The target is the small subunit of an NAD(P)H nitrite reductase from Gammaproteobacteria: MQRVCELSDLAPNSGVCALINNVQVAIFQLVDSKSQTSVYALSNWDPIGKANVMYRGLIGSISDEPVICSPLYKQHYSLVTGRCFESEEMHLSVYRCVVENQHVFVGLADAATFAA

The starting binder is a 125-residue nanobody: EVQLVESGGGLVQAGGSLRLFCAASGFAFIEYLMAWLRQAPGKRREWVAYILPSGSAIYADSVRDRFTISRDNAKNTVSLQMNSLKPEDTAIYFCAALPATYRVNSRSSSRHTHWGQGTQVTVSS

In silico complex, binder last:
């Protein structure tokens, strides 16, 4: 697990990009209507758009599943599973992301990936 | 401490049915997305179905309309009803638990993905 930033460095319902061991990681903070904060970490590489742009995507929800919409071609990836809703063969790596004492930590190991 | 124990695998003829079960313990089940994945010999592990804490179920195209995933949040179990089985469904089936959210400053912030050891399903032609 690597310390990446402080939680206050993340804007609500938005993403940032970090470089962790030469891997570009998109980190998202979601704040719900009850002011509960959740964090997610995924690959910044959009395999359909072939660019490191996922941190710029729009955050949303499909059937209670939190998603990120690619800024290039508008496909949706699950923030939980990394699967692409529009193309079963495409996915994002999902990384473990935790907050301890207001510091955000990301680990590149133990990602669950739903690839067809 | 954390355990996912699959059961219900076996040998079945094509066109038959089988029901898999996964019993979970050692974690806050209601906070996890529960999934079934499978791995055929010589192939990559692929997802089959998953179910959100809310009960919303999602299926891979290859099993849509044949398989049904369900969960019992009171008993901490997830099941997979497999109908109209085909030889290509032959695989080791794994139960998995993925954190549905990583809430800040709660015990959920330390959650990990958990995997069962798998149960074999063999569909004879």
């Amino acid at each position: 697990m690597q310390r990446v930033c402080e939680l206050s460095d993340l804007a609500p319902n938005s993403g940032v990009c970090a470089l962790i061991n030469n891997v570009q990681v998109a980190i998202f903070q979601l704040v719900d209507s009850k002011s509960q904060t959740s964090v997610y970490a995924l690959s910044n590489w959009d395999p359909i758009g072939k660019a490191n742009v996922m941190y710029r995507g729009l955050i949303g929800s499909i059937s209670d599943e939190p998603v990120i919409c690619s800024p290039l071609y508008k496909q949706h990836y699950s923030l939980v599973t990394g699967r692409c809703f529009e193309s079963e063969e495409m996915h994002l790596s999902v990384y473990r992301c935790v907050v301890e004492n207001q510091h955000v930590f990301v680990g590149l190991a133990d990602a669950a990936t739903f690839a067809a | 401490e954390v355990q996912l124990v699959e059961s219900g695998g076996g040998l079945v003829q094509a066109g038959g049915s089988l029901r898999l079960f996964c019993a979970a313990s050692g974690f806050a089940f209601i906070e996890y997305l529960m999934a079934w994945l499978r791995q055929a010999p010589g192939k990559r592990r692929e997802w089959v179905a998953y179910i959100l804490p809310s009960g919303s179920a999602i299926y891979a195209d290859s099993v849509r309309d044949r398989f049904t995933i369900s969960r019992d949040n009171a008993k901490n179990t997830v099941s997979l009803q497999m109908n109209s089985l085909k030889p290509e469904d032959t695989a080791i089936y794994f139960c998995a638990a993925l954190p549905a959210t990583y809430r800040v400053n709660s015990r959920s912030s330390s959650r990990h993905t958990h995997w069962g050891q798998g149960t074999q399903v063999t569909v004879s032609s």

The site is made mostly of strands and loops. The nanobody's CDR2 meets a charged patch formed by target Asp64, Glu65 and Arg83, while CDR3 pairs its backbone with the strand carrying target Thr37 and Val39. Nonpolar and aromatic binder side chains gather around target Phe114. Numbering is sequential along each chain and follows no antibody scheme.

All structures and outcomes here are model predictions, not experimental measurements. Each step mutates the parent, the best binder so far, and is compared with it.

Step 1 is Ile58→Arg/Tyr102→Pro. In CDR2, Ile58 grazes target Glu65 and Arg83; in CDR3, Tyr102 lies against target Val39 and Tyr40 and shares a backbone hydrogen bond with the valine. The pair is expected to enhance affinity, and this variant becomes the parent. Arg58 forms a salt bridge with target Glu65, hydrogen-bonds to the backbone of target Ile62 and rests on target Phe85. Pro102 keeps the backbone bond, and neighboring Arg103 gains a salt bridge to target Asp32. Charge pairing and a stiffer loop may both contribute.

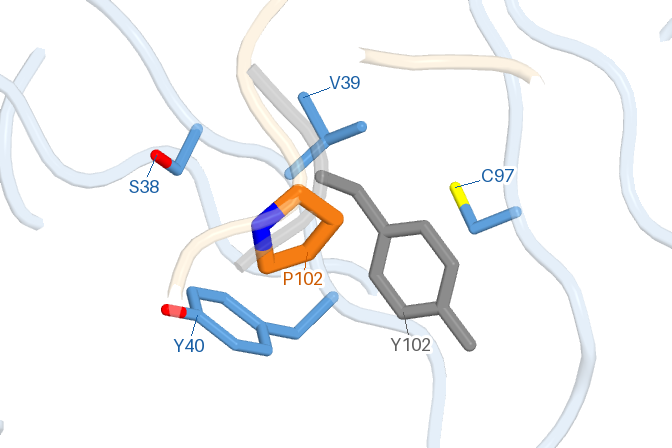
Tyr102→Pro, with the old side chain gray, the new one orange, and target Ser38, Val39, Tyr40 and Cys97 blue. In every panel, a dashed line is a polar contact in that particular model; the text goes by what most predictions agree on, which may be fewer bonds.

Step 2, Arg58→Tyr, replaces the side chain that reaches target Ile62, Glu65 and Phe85. It is expected to reduce affinity, so arginine stays. Tyrosine retains only the packing against target Phe85, which suggests that arginine's value lies in its polar bonds more than its bulk.

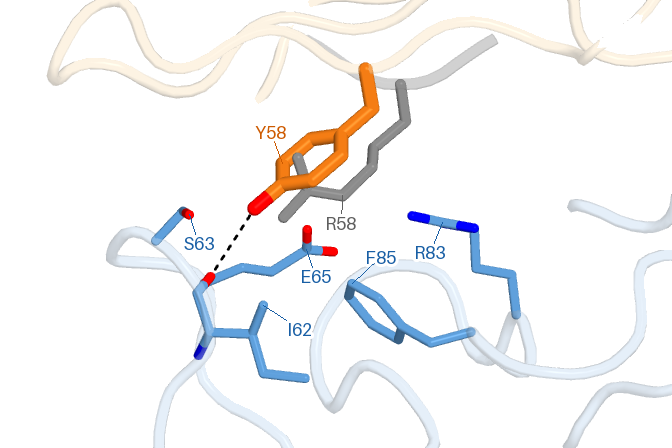
Arg58→Tyr beside target Ile62, Glu65, Arg83 and Phe85.

Step 3 makes Ser56→Arg/Val104→Tyr. Ser56 hydrogen-bonds to the backbone of target Ser63, while Val104 nestles among target Leu7, Thr37 and Val99, pairing backbones with the threonine. Reduced affinity is expected, and the parent stands. Arg56 gains a salt bridge to target Asp64, but Tyr104 touches only target Val99, and binder positions 102 and 104 both lose their backbone pairing. The ring is probably too large to let CDR3 lie along the strand.

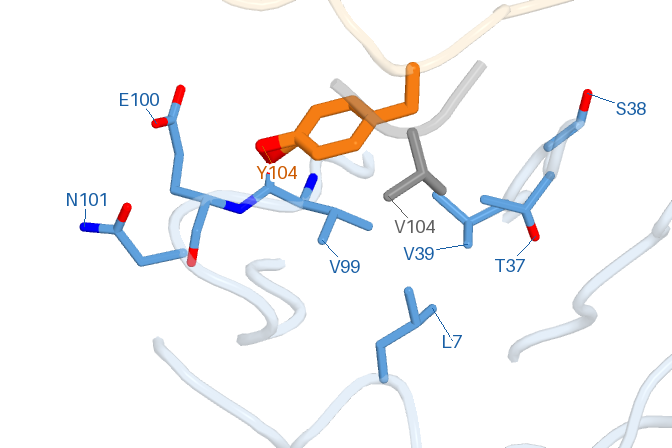
Val104→Tyr with target Leu7, Thr37, Val39 and Val99.

Step 4 tries Leu98→Ile/Pro102→Ala in CDR3. Leu98 contacts target Val80, Thr81, Thr113 and Phe114, and Pro102 leans on target Tyr40. Affinity is expected to stay about the same, and neither mutation is kept. Ile98 still meets target Phe114, and Ala102 preserves the backbone bond to target Val39, so these may be the contacts that matter most here.

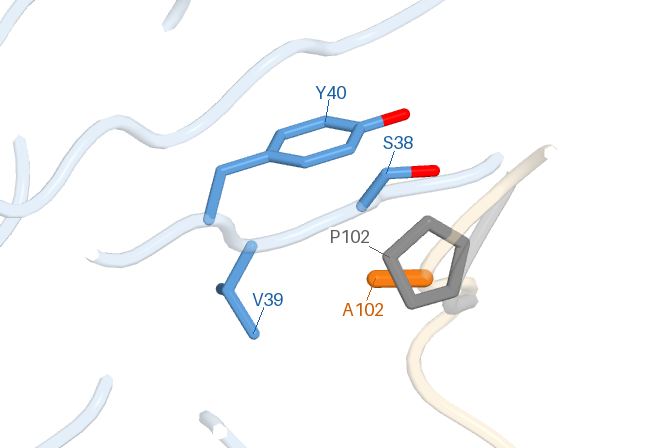
Pro102→Ala next to target Ser38, Val39 and Tyr40.

Step 5 is Tyr50→Pro/Thr101→Val. Tyr50, in CDR2, hydrogen-bonds to target Glu65 and lies against target Thr81 and Phe114; Thr101 only brushes target Ser38 and Tyr40. The combination is expected to reduce affinity and is dropped. Val101 remains as loosely engaged as threonine, whereas Pro50 has just a glancing contact with target Arg83, and binder Ser54 lets go of target Asp64. Losing the tyrosine is the likelier cause, and proline may also distort its strand.

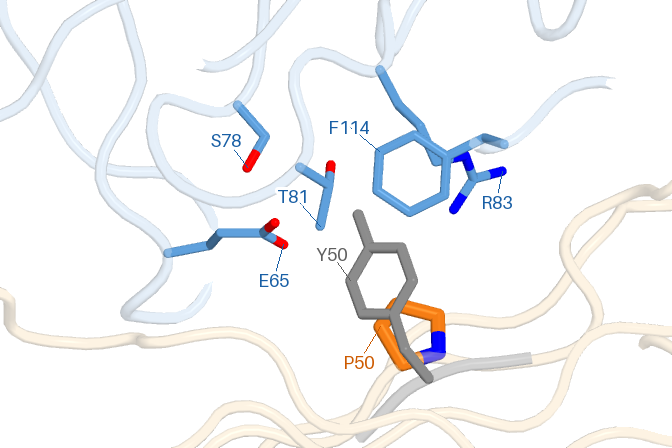
Tyr50→Pro among target Glu65, Thr81, Arg83 and Phe114.

Step 6, Arg111→Gly, alters a CDR3 residue that scarcely reaches target Arg96. This mutation is expected to enhance affinity and is carried forward. Glycine makes little contact itself, although binder Tyr50 regains a hydrogen bond to target Arg83. That bond also appears in steps 2 and 4, so the contacts alone do not explain the gain. Greater backbone freedom, or removal of a bulky positive group near target Arg96, may be responsible.

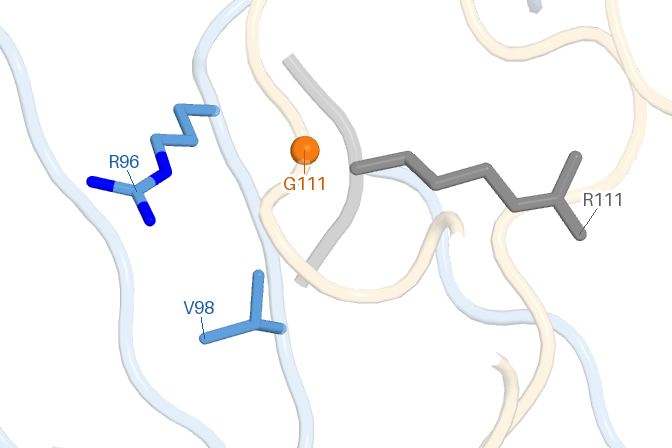
Arg111→Gly near target Arg96 and Val98.

Step 7 combines Ile30→Ser/Thr101→Tyr. Ile30, in CDR1, has no lasting contact with the target, and Thr101 skims target Ser38 and Tyr40. Enhanced affinity is expected, and both mutations join the parent. Ser30 stays out of contact, while Tyr101 hydrogen-bonds to the backbone of target Asp64, and binder Pro102 and Arg103 both engage target Ser38. Tyrosine's longer reach plausibly helps seat the loop, though its effect cannot be separated from the serine's.

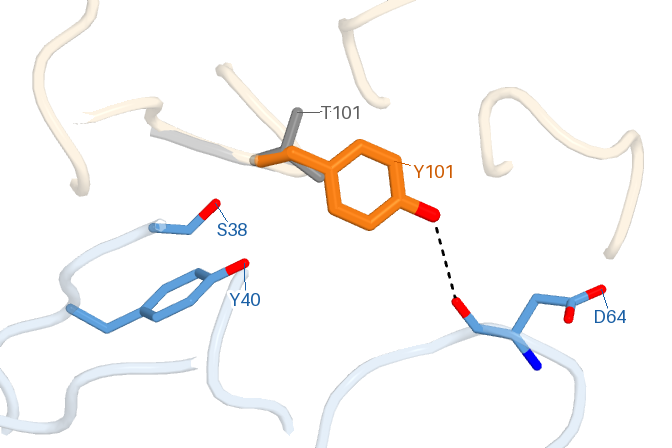
Thr101→Tyr with target Ser38, Tyr40 and Asp64.

Step 8 is Arg103→Leu/Gly111→Asp. Arg103 has a salt bridge to target Asp32, a hydrogen bond to target Ser38 and contact with target Gln36; Gly111 lies at the fringe of target residues 94 to 96. Together the mutations are expected to reduce affinity, leaving the parent in place. Leu103 keeps only the glutamine contact. Asp111 forms a salt bridge with target Arg96, but binder Ser109 and Ser110 lose their bonds to the backbone of target Cys97. The new ion pair apparently cannot repay these losses.

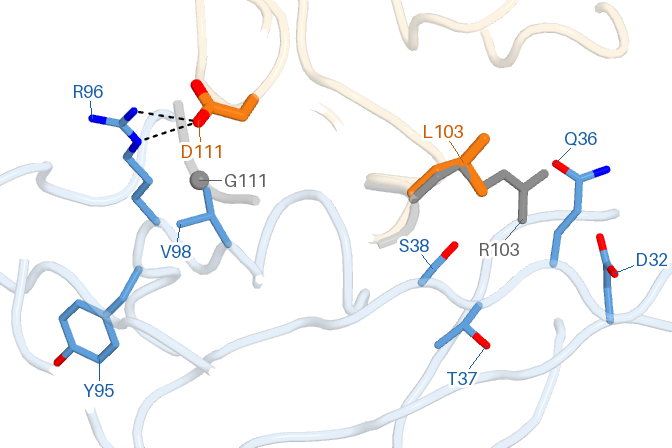
Arg103→Leu/Gly111→Asp with target Asp32, Gln36, Ser38, Arg96 and Val98.

Step 9, Ser108→Leu, changes a CDR3 residue in faint contact with target Cys97 and Val98. Little change in affinity is expected, and serine is retained. Leucine touches the same residues just as lightly, probably because this side chain sits largely outside the interface.

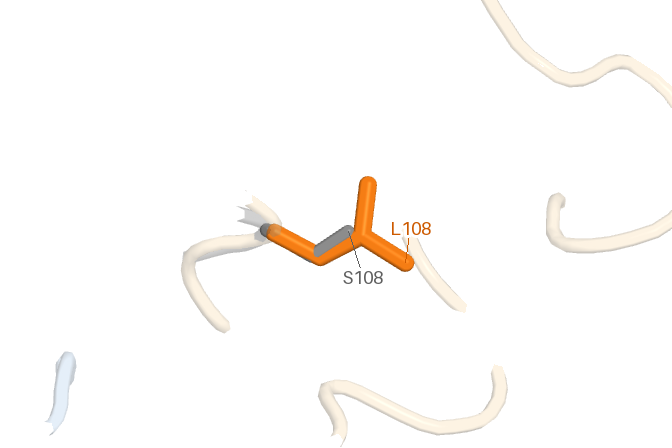
Ser108→Leu, with no target residue close enough to be drawn.

Step 10 makes Leu52→Asn/Tyr101→Gly. Leu52, in CDR2, rests on target Glu65, and Tyr101 bonds to the backbone of target Asp64. The pair is expected to reduce affinity sharply and is set aside. Asn52 finds the backbone of target Ser63, and the Gly101 backbone bonds to target Ser38, but binder Arg58 loses its hold on target Ile62 and Glu65. Either mutation could have loosened the fit around this acidic stretch.

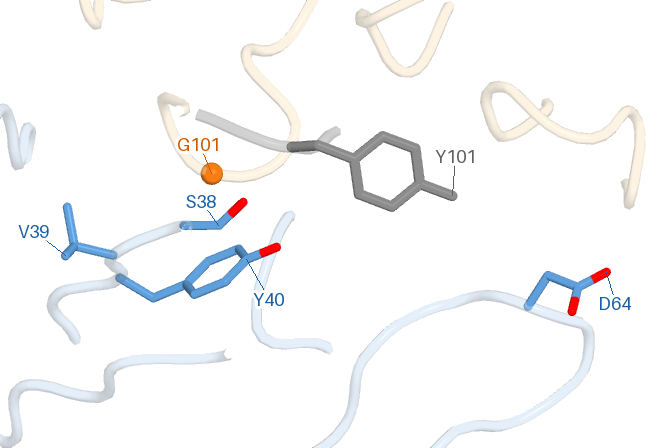
Tyr101→Gly beside target Ser38, Val39, Tyr40 and Asp64.

Step 11 tries Tyr50→Arg/Ser109→Gly. Tyr50 now hydrogen-bonds to target Glu65 and Arg83 while touching target Thr81 and Phe114, and Ser109 bonds to the backbone of target Cys97. A large reduction in affinity is expected, so the parent remains. Arg50 forms a salt bridge with target Glu65 as binder Arg58 loses its own, and Gly109 gives up the serine's bond. The two arginines seem to compete for one carboxylate, with nothing replacing the aromatic packing.

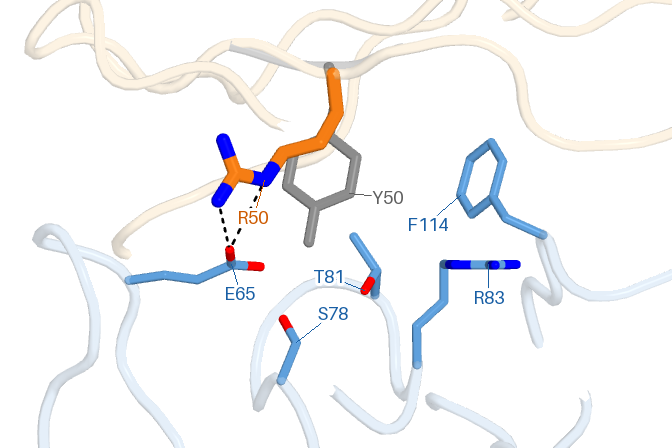
Tyr50→Arg among target Glu65, Thr81, Arg83 and Phe114.

Step 12 is Ala35→Glu/Arg58→His. Ala35, in CDR1, sits against target Phe114; Arg58 bonds to target Ile62 and Glu65 and lies alongside target Arg83. These mutations are expected to reduce affinity greatly and are not kept. His58 hydrogen-bonds to target Glu65 and Arg83 without a salt bridge, and Glu35 hardly meets target Phe114. A carboxylate in a nonpolar cluster is probably costly, as may be the lost ion pair.

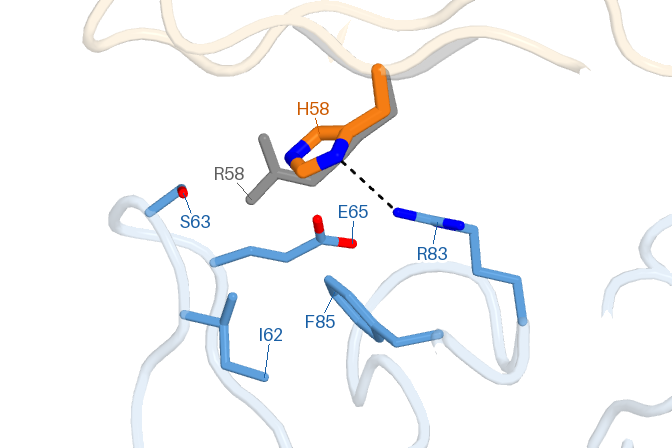
Arg58→His beside target Ile62, Glu65, Arg83 and Phe85.

Step 13, Leu52→His/Gly111→Tyr, replaces the leucine resting on target Glu65 and the glycine near target Arg96. Affinity is expected to be much reduced, and the parent is unchanged. His52 contacts target Glu65 and Pro66, and the Tyr111 backbone bonds to target Arg96. Hydrogen bonds across CDR2 rearrange, with binder Tyr50 releasing target Arg83 and binder Ser54 releasing target Asp64. Histidine may disturb that network, or tyrosine may restrict CDR3.

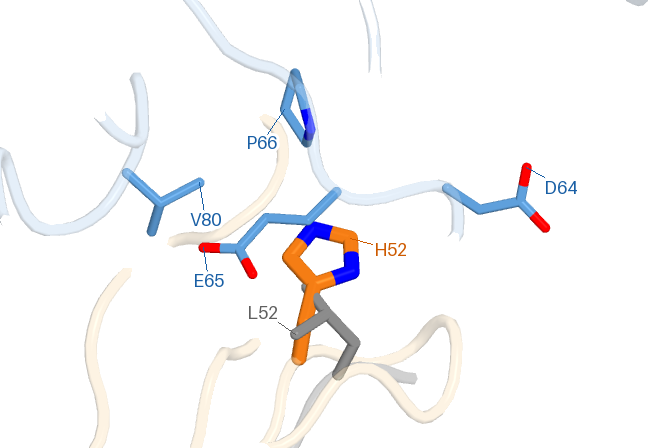
Leu52→His with target Asp64, Glu65, Pro66 and Val80.

Step 14 makes Pro102→Thr/Thr113→His in CDR3. Pro102 lies against target Ser38 and Tyr40, and binder Thr113 hydrogen-bonds to the target's own Thr113. The pair is expected to reduce affinity and is discarded. Thr102 keeps the backbone pairing with target Val39 and adds a further bond to it, while His113 trades its hydrogen bond for contact with target Ala112. Binder Ser109 also releases target Cys97. Since alanine at 102 appears tolerated in step 4, these lost bonds may matter more than the proline ring.

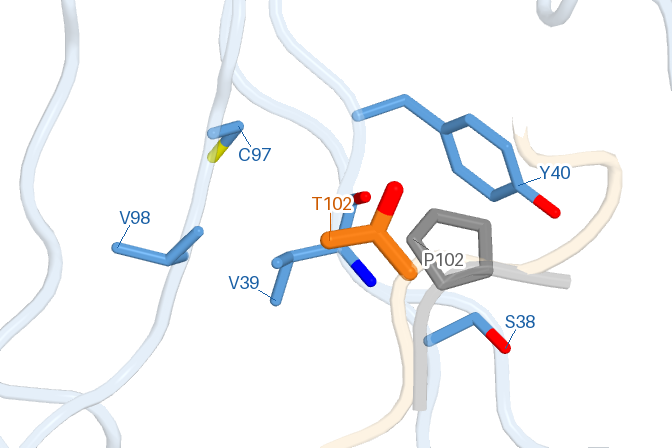
Pro102→Thr next to target Ser38, Val39, Tyr40 and Cys97.

Step 15, Leu33→Tyr, changes a CDR1 residue that touches target Val80. It is expected to reduce affinity, and leucine stays. Tyrosine spreads across target Glu65, Val80 and Thr81, but binder Ser54, Ser56 and Arg58 each lose some packing. The larger ring probably gains its contacts by crowding CDR2.

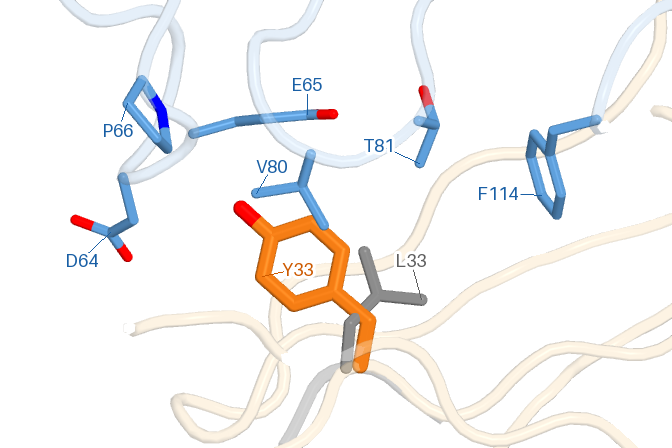
Leu33→Tyr near target Glu65, Val80, Thr81 and Phe114.

The best design overall is the parent formed in step 7, carrying Ile30→Ser/Ile58→Arg/Thr101→Tyr/Tyr102→Pro/Arg111→Gly. Its interface is confidently predicted, and together these mutations are expected to enhance affinity greatly over the start.

Its sequence is: EVQLVESGGGLVQAGGSLRLFCAASGFAFSEYLMAWLRQAPGKRREWVAYILPSGSARYADSVRDRFTISRDNAKNTVSLQMNSLKPEDTAIYFCAALPAYPRVNSRSSSGHTHWGQGTQVTVSS

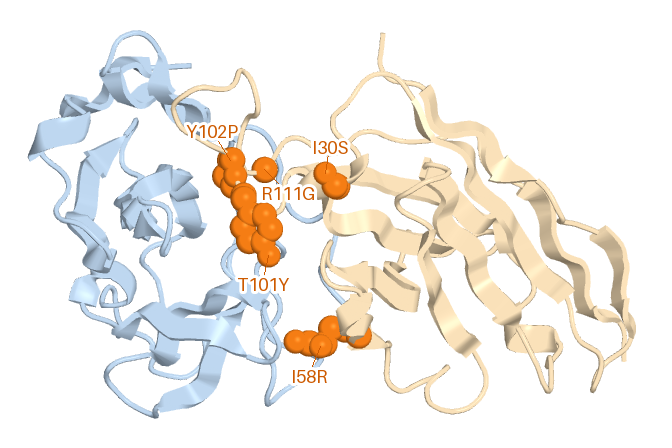
The whole final complex, with the target pale blue, the binder pale orange, and side chains that differ from the start as orange spheres.

Against this target, the predictions favor a binder that holds three regions at once. At the charged patch, they favor binder Arg58 paired with target Glu65, and aromatic Tyr50 linking that glutamate to target Arg83 and Phe114, with support from binder Leu52, Ser54, Ser56 and Tyr101. Around target Phe114, they favor a nonpolar lining of binder Ala35, Trp47 and an aliphatic residue at 98. Along the target's strands, they favor intact backbone bonds from binder positions 102, 104 and 110, with a compact hydrophobic side chain at 104, arginine at 103 facing target Asp32, and glycine at 111. Binder position 108 appears permissive.

The less favored variants put larger rings at binder positions 33, 52 or 104, place a charge at 35, or give up Tyr50 or Arg58, although only the mutations at 33 and 58 are tested singly. In these models, a new salt bridge or extra packing does not pay when it displaces contacts already in place.